Side-chain swaps in a minibinder against UPF0235 protein CL725_06250

The target is UPF0235 protein CL725_06250 from Chloroflexota, or possibly one domain of it.

Target sequence: MANKPQDSCTLKVRVQPKASRNQVDGFEDGTLRLRVTAPPAEGKANAGVIALMAKTLGVSKSRLEIVRGHGSRDKVVSIDTLTEQEARRRIDAVAKD

The starting design is a helical minibinder of 94 residues: SRRARLERRLQRAFARAQGEPPDSESARQAVRQVFRLNPDRDLSLREQARELERYLREDIRRGYLEDDPEEYREVLAHYEAIFARLRAFVAAAE

Predicted starting complex, target first:
């Protein structure tokens, strides 16, 4: 069955670039906290965010889009064909305490 | 359409300015968002490039200045070099 548009979501994301490793830290006040090794400039941090989220959620990178905050630590990422509830469940399964 | 062609041209120029391949996903997403923010405006390639620069400068300020002014300066300096290259590539195109 084809998924309906309402089965997509957006997440607020806060990114720490130039970290020692890629890591999903978990949600804090509704915002997903991530660490990426990439530097903040030249699009590399954004590529790192997409790669880490795709791996964490088990979806292809093409299902993920940064829709706001391309130059900011504070981003909004859309996730095609995955509900927010399910995205949160998958993220919580891998987040480090 | 003319708008779609401008979007692709700006996308490729921005990817090149970042030292990325022309199909850079991050460049495509940033440019697409700028075009979405101005859906009814009939802007030139140069004007769209300026909107992209404004969008990214605002994002950089919001994301870094308050938390870490030294990192803000470093990140901004990197993007200003990218913007200078972008302006040159856009000027060469039209």

The site on the target includes a loop from Pro40 to Gly43, helix residues such as Asn46, Ile50 and Lys61, a strand from Leu64 to Arg68, and a loop from Gly69 to Arg73, with Arg14 and Asp74 nearby.

Structures and binding outcomes alike are computer predictions, not measurements. Each candidate is built from the best design so far, the template, and compared with it. Swaps always refer to binder positions.

Candidate 1 makes the swap Q29H in helix 2. The starting design cannot be placed reliably on the target, so Gln29, like the rest of this template, has no assignable contacts. The candidate ranks worse. Its placement is also uncertain, leaving no structural explanation.

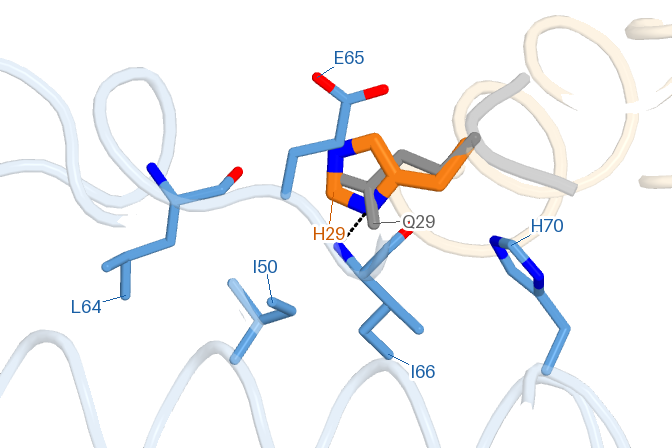
Q29H, with the old side chain in gray, the new one in orange, and target Ile50, Leu64, Glu65, Ile66 and His70 in blue. Only one of the repeated predictions is pictured each time, with dashes for its possible hydrogen bonds; only those that persist from model to model count as bonds in the text.

Candidate 2, Y64F, removes the hydroxyl from Tyr64 in helix 3 and keeps the ring. Computed binding goes down. With neither design securely docked, the hydroxyl's role is unknown.

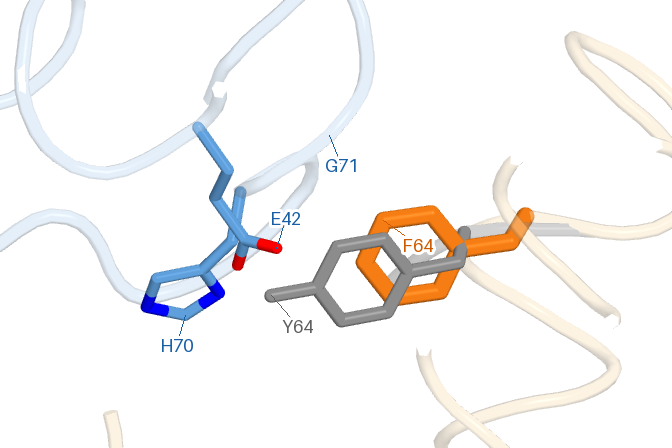
Y64F with target Glu42, His70 and Gly71, the template overlaid on the candidate's pose.

Candidate 3 combines D59H and Y64D, removing an acid from one position in helix 3 and adding one in place of the tyrosine. It underperforms in silico. No clear binding mode appears, and either swap could be responsible.

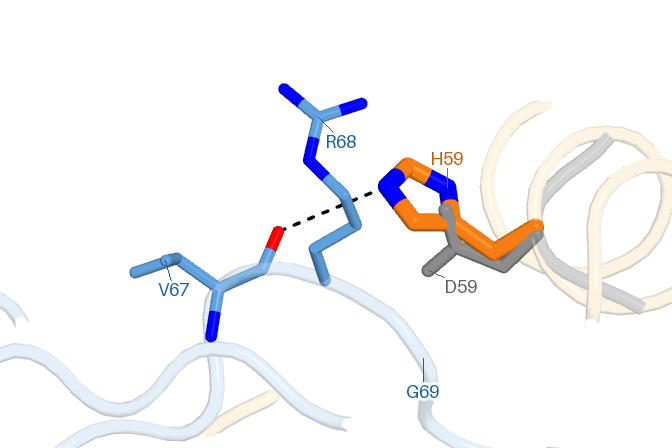
D59H with target Val67, Arg68 and Gly69, the template overlaid on the candidate's pose.

In candidate 4, Y55R trades an aromatic ring in helix 3 for a flexible, positive side chain. It is predicted to bind worse, with no dependable contacts to say why.

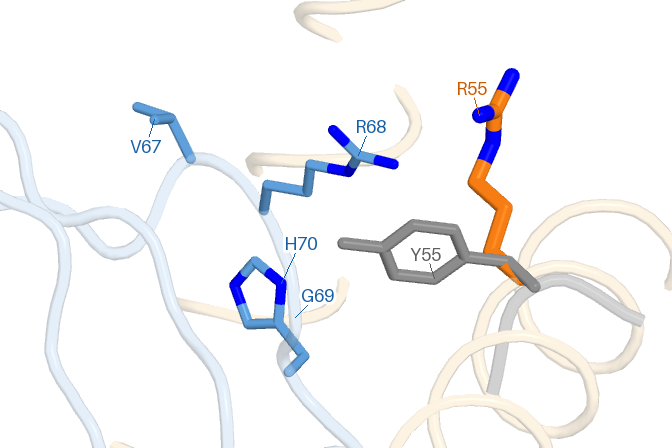
Y55R beside target residues Val67 to His70.

Candidate 5 pairs R36K, which preserves a positive charge in helix 2, with Y64E. It ranks worse and remains unplaced. Every candidate lacking Tyr64 has now lost ground, suggesting that the tyrosine is useful, though only Y64F tests it alone.

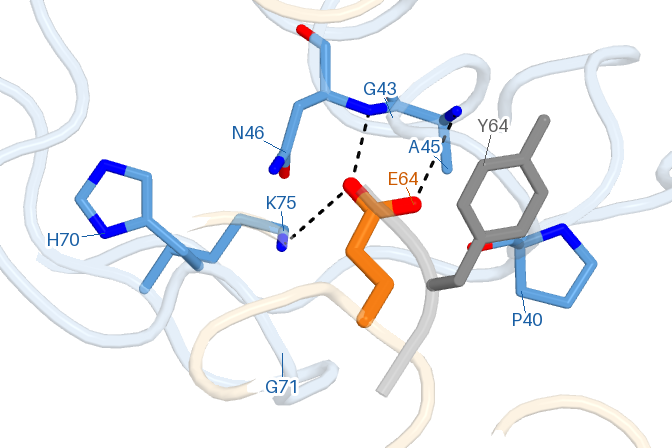
Y64E with target residues including Pro40, Asn46 and His70, the template overlaid on the candidate's pose.

Candidate 6, A30S, adds a hydroxyl to a small side chain in helix 2. Computed binding is about the same and the docking stays unresolved, so the template keeps Ala30.

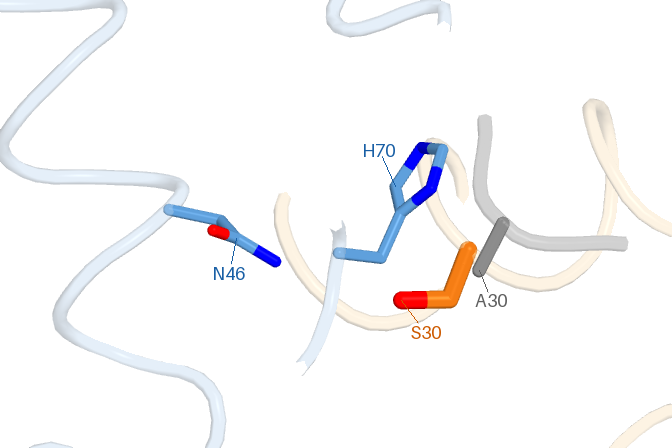
A30S near target Asn46 and His70.

Candidate 7 uses G63S to give a glycine position in helix 3 a short, neutral side chain. It underperforms in silico. Serine usually suits a helix somewhat better than glycine, and there is no trustworthy interface to explain the decline.

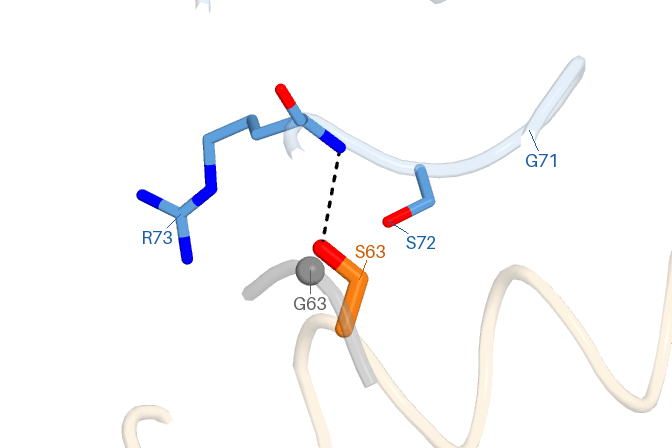
G63S beside target Gly71, Ser72 and Arg73.

Candidate 8, D67W, replaces an acid in helix 3 with a bulky aromatic. Computed binding falls. The uncertain structure cannot distinguish lost charge from added bulk as the cause.

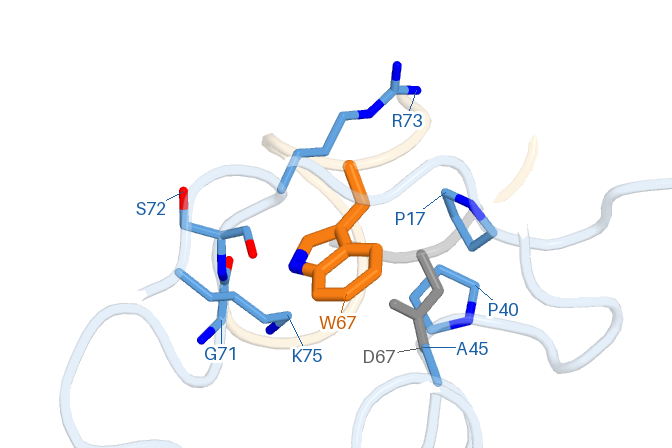
D67W with target residues including Pro17, Pro40 and Arg73, the template overlaid on the candidate's pose.

Candidate 9 removes a ring with Y55A and reverses a charge with R62E, both in helix 3. Its rank is essentially unchanged, and it still lacks a settled position on the target. The swaps may be neutral or may offset each other. The starting design remains the template.

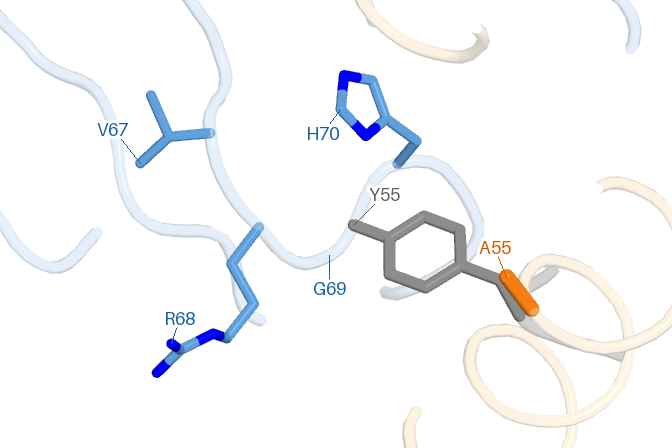
Y55A beside target residues Val67 to His70.

Candidate 10 combines G63D in helix 3 with H78Q in helix 4, neither old residue having known partners. It is predicted to bind better and becomes the template, now with a defined interface. Binder Asp63 forms salt bridges with target Arg14 and Arg73, rests against Ser72 and Arg73, and hydrogen bonds to the Arg73 backbone. Binder Gln78 lies against target Ala41. An acid plausibly suits this arginine-bearing patch despite the like charge of target Asp74 nearby, and the earlier serine could not have made those salt bridges. Still, neither swap is tested alone, so the gain belongs to the pair.

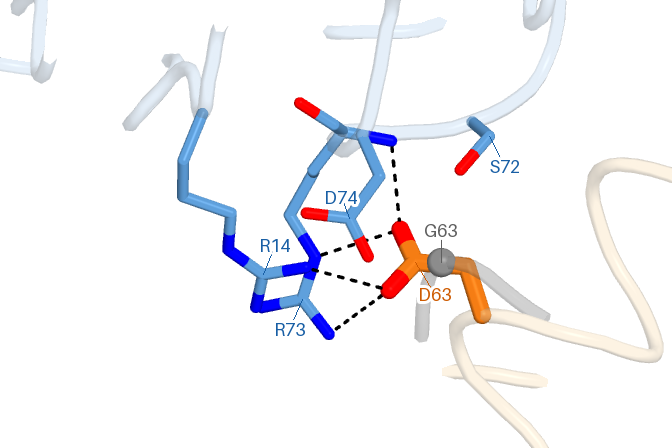
G63D among target Arg14, Ser72, Arg73 and Asp74.

Candidate 11 applies Q29H to this template. Here Gln29 lies against target Glu65 and hydrogen bonds to the backbone of Leu64 and Ile66, while its own backbone bonds to target His70. Computed binding goes up sharply, and the swap is carried forward. His29 retains all those interactions and also meets target Ile50, while binder Ile82 gains contact with target Glu42. The ring may cover a hydrophobic surface while still satisfying the strand's backbone. Since the same swap hurt the starting design, its benefit appears to depend on the interface that came with G63D and H78Q.

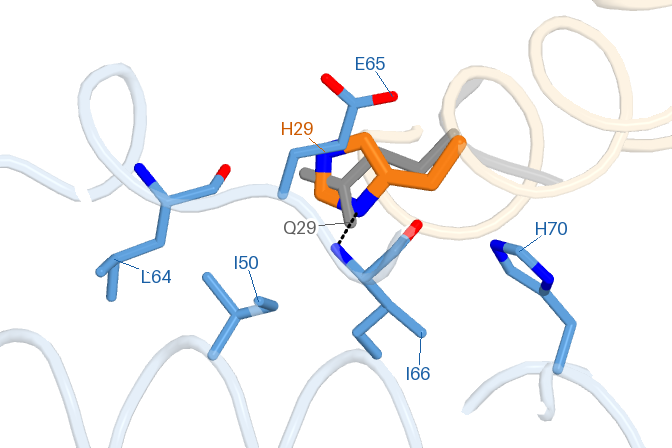
Q29H with target Ile50, Leu64, Glu65, Ile66 and His70.

Candidate 12 carries A30T and Y79L. Ala30 sits against target His70, while Tyr79 in helix 4 touches target Ala41 and hydrogen bonds to the backbone of Pro40. The candidate ranks far worse and can no longer be placed with confidence. Threonine may crowd the histidine, and leucine cannot supply the tyrosine's hydrogen bond, but these effects cannot be separated.

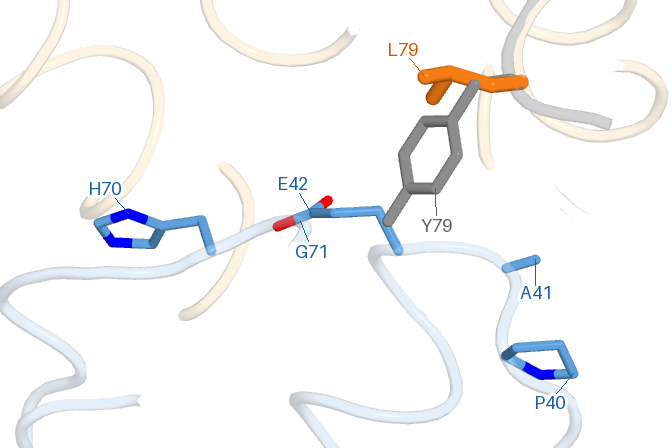
Y79L with target Pro40, Ala41, Glu42, His70 and Gly71.

Candidate 13, L6A, shortens a helix 1 residue that makes no consistent contact with the target. Computed binding holds roughly level. Ala6 finds no partner either, which probably explains the indifference, and the template keeps Leu6.

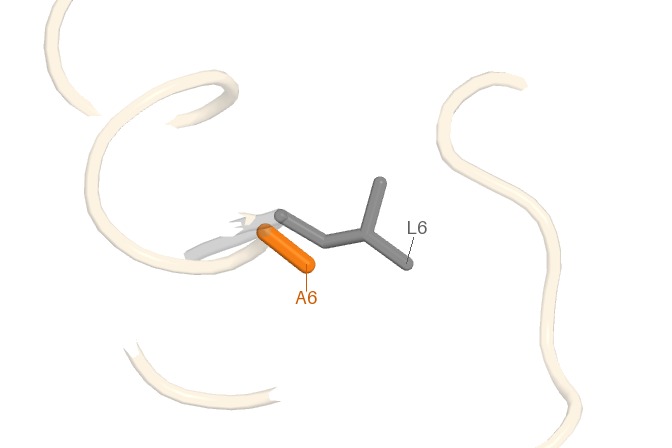
L6A, with no target residue near enough to draw.

Candidate 14 makes Q18A, also in helix 1. Gln18 leans on target Glu42 and hydrogen bonds to the backbone of Gly43. The candidate is predicted to bind far worse, and its docking becomes uncertain. A methyl group has neither the reach nor the polarity of glutamine, so an anchor to this loop is probably lost.

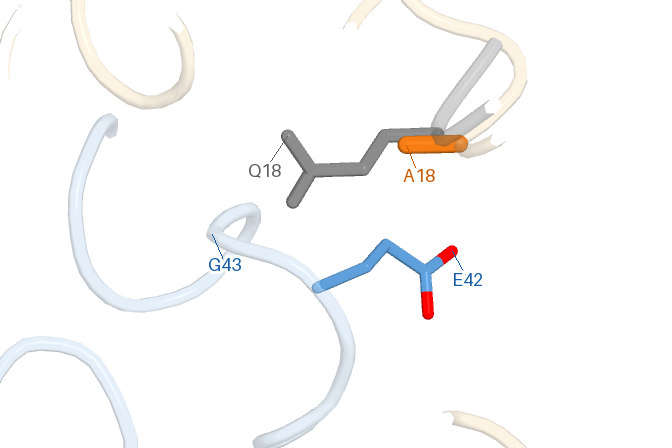
Q18A beside target Glu42 and Gly43.

Candidate 15, Q18S, replaces the same loop-contacting glutamine with a short polar residue. It ranks worse than the template, though the drop is less severe than with alanine. Ser18 makes no lasting contact with the target, suggesting that polarity is insufficient without length. The contacts do not explain why serine costs less.

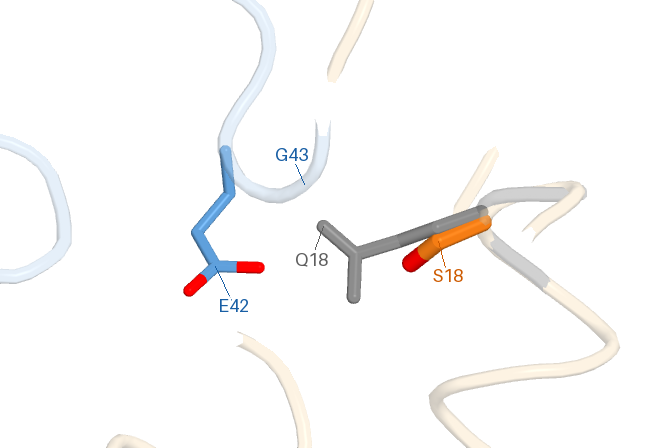
Q18S beside target Glu42 and Gly43.

Candidate 16, A30I, enlarges the side chain resting on target His70. It underperforms badly in silico and loses its defined binding mode. This single swap suggests that a large, branched residue does not fit where helix 2 meets the histidine.

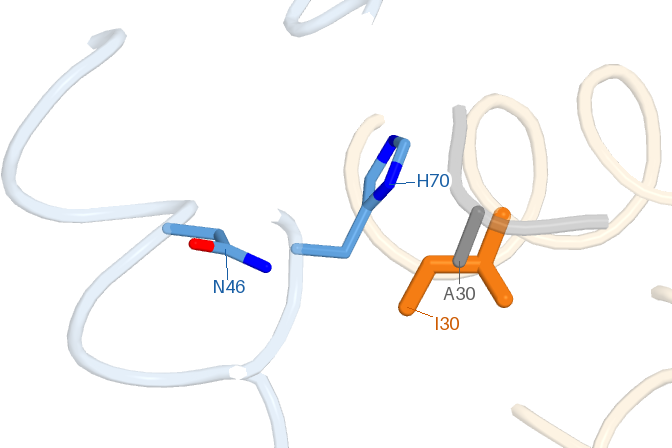
A30I near target Asn46 and His70.

Candidate 17 pairs A30V, at that same contact, with E71R in helix 4, where Glu71 only grazes target Arg73. Computed binding drops steeply, and no reliable placement remains. The new arginine could repel Arg73, and valine could crowd His70, so the blame is unresolved. However, threonine, isoleucine and valine all branch next to the backbone, and each at position 30 accompanies a large loss. Small, unbranched serine made little difference, albeit in the poorly docked starting design.

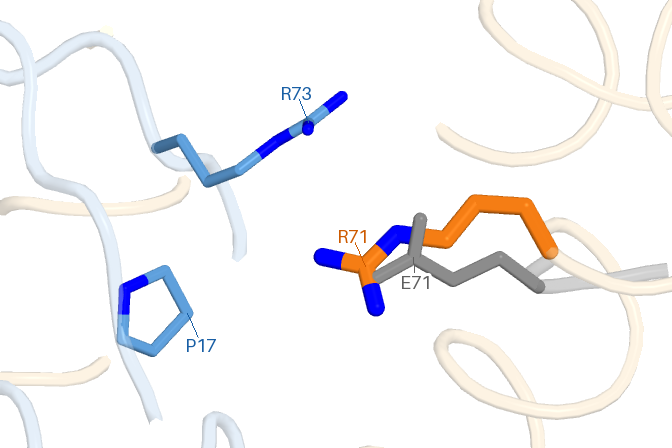
E71R with target Pro17 and Arg73, the candidate overlaid on the template's pose.

Candidate 18 makes E25L at the start of helix 2, where Glu25 has no regular partner on the target. It outperforms the template in silico and replaces it. Leu25 settles against target Ile50 and Lys61. It likely extends the nonpolar contact beside binder His29, using the isoleucine and the hydrocarbon portion of the lysine.

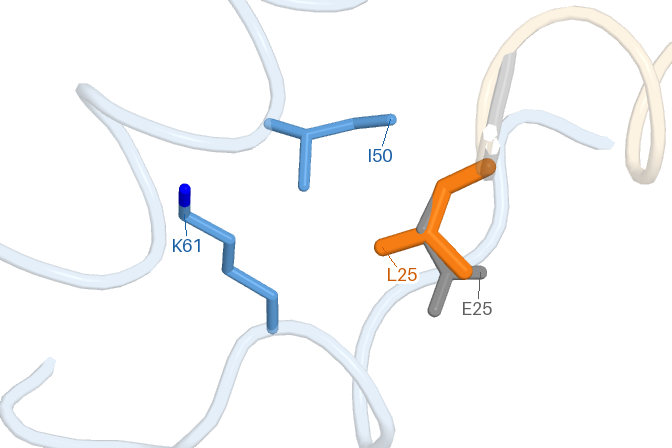
E25L beside target Ile50 and Lys61.

Candidate 19, S24A, removes a hydroxyl in the loop just before helix 2. Ser24 has no persistent contact with the target. The candidate ranks far worse, its position becomes unreliable, and the swap is dropped. Interface contacts do not account for this. Serine often caps the start of a helix, so it may help hold helix 2 in shape.

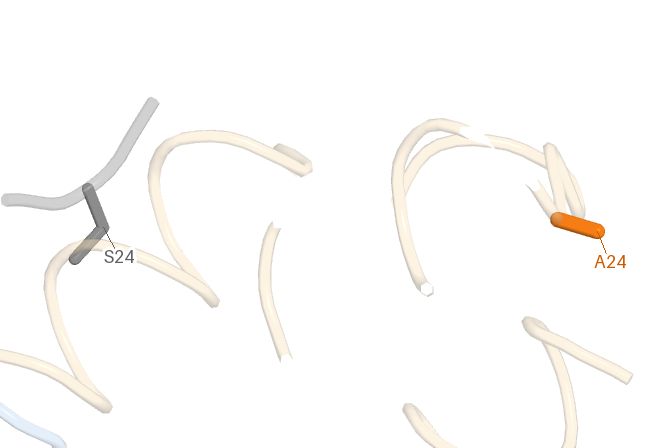
S24A, with the candidate overlaid on the template's pose and no target residue near enough to draw.

The best design overall is candidate 18, carrying E25L, Q29H, G63D and H78Q. It ranks far better than the start and has a confidently predicted interface.

Final sequence: SRRARLERRLQRAFARAQGEPPDSLSARHAVRQVFRLNPDRDLSLREQARELERYLREDIRRDYLEDDPEEYREVLAQYEAIFARLRAFVAAAE

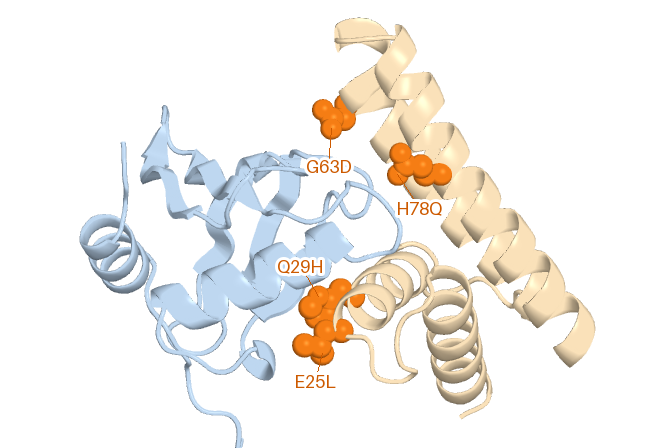
The final complex, with the target in pale blue, the binder in pale orange and side chains that differ from the start as orange spheres.

Against this target, the predictions favor a binder that hydrogen bonds to exposed backbone and adds nonpolar contact and complementary charge around those bonds. On helix 2, that means leucine at 25 against target Ile50 and Lys61, and histidine at 29 spanning Ile50 and the strand backbone, a benefit seen only with Asp63 and Gln78 present. Position 30 is best kept small against target His70. Binder Arg32 and Arg36 form modelled salt bridges with target Glu65, while binder Ser26 and Gln33 bond to the backbone of target Gly43 and Val67, respectively, though none of these is tested alone.

On helix 3, the favored arrangement points acids at the target's arginines: binder Asp63 toward Arg14 and Arg73, and binder Asp67 toward Arg73, which also touches the binder's Tyr64. Binder Tyr55, Leu56, Asp59 and Ile60 line the target loop from Gly69 to Ser72. At the other loop, the predictions favor a long polar side chain at binder position 18 to reach the target's Gly43 backbone. Binder Val75, Gln78, Tyr79 and Ile82 cover target Pro40 to Glu42.

The predictions argue against branched bulk at binder position 30, shortening Gln18, replacing Tyr64, and putting arginine at 55 or tryptophan at 67. They also favor keeping Ser24, which appears to support the interface without being part of it.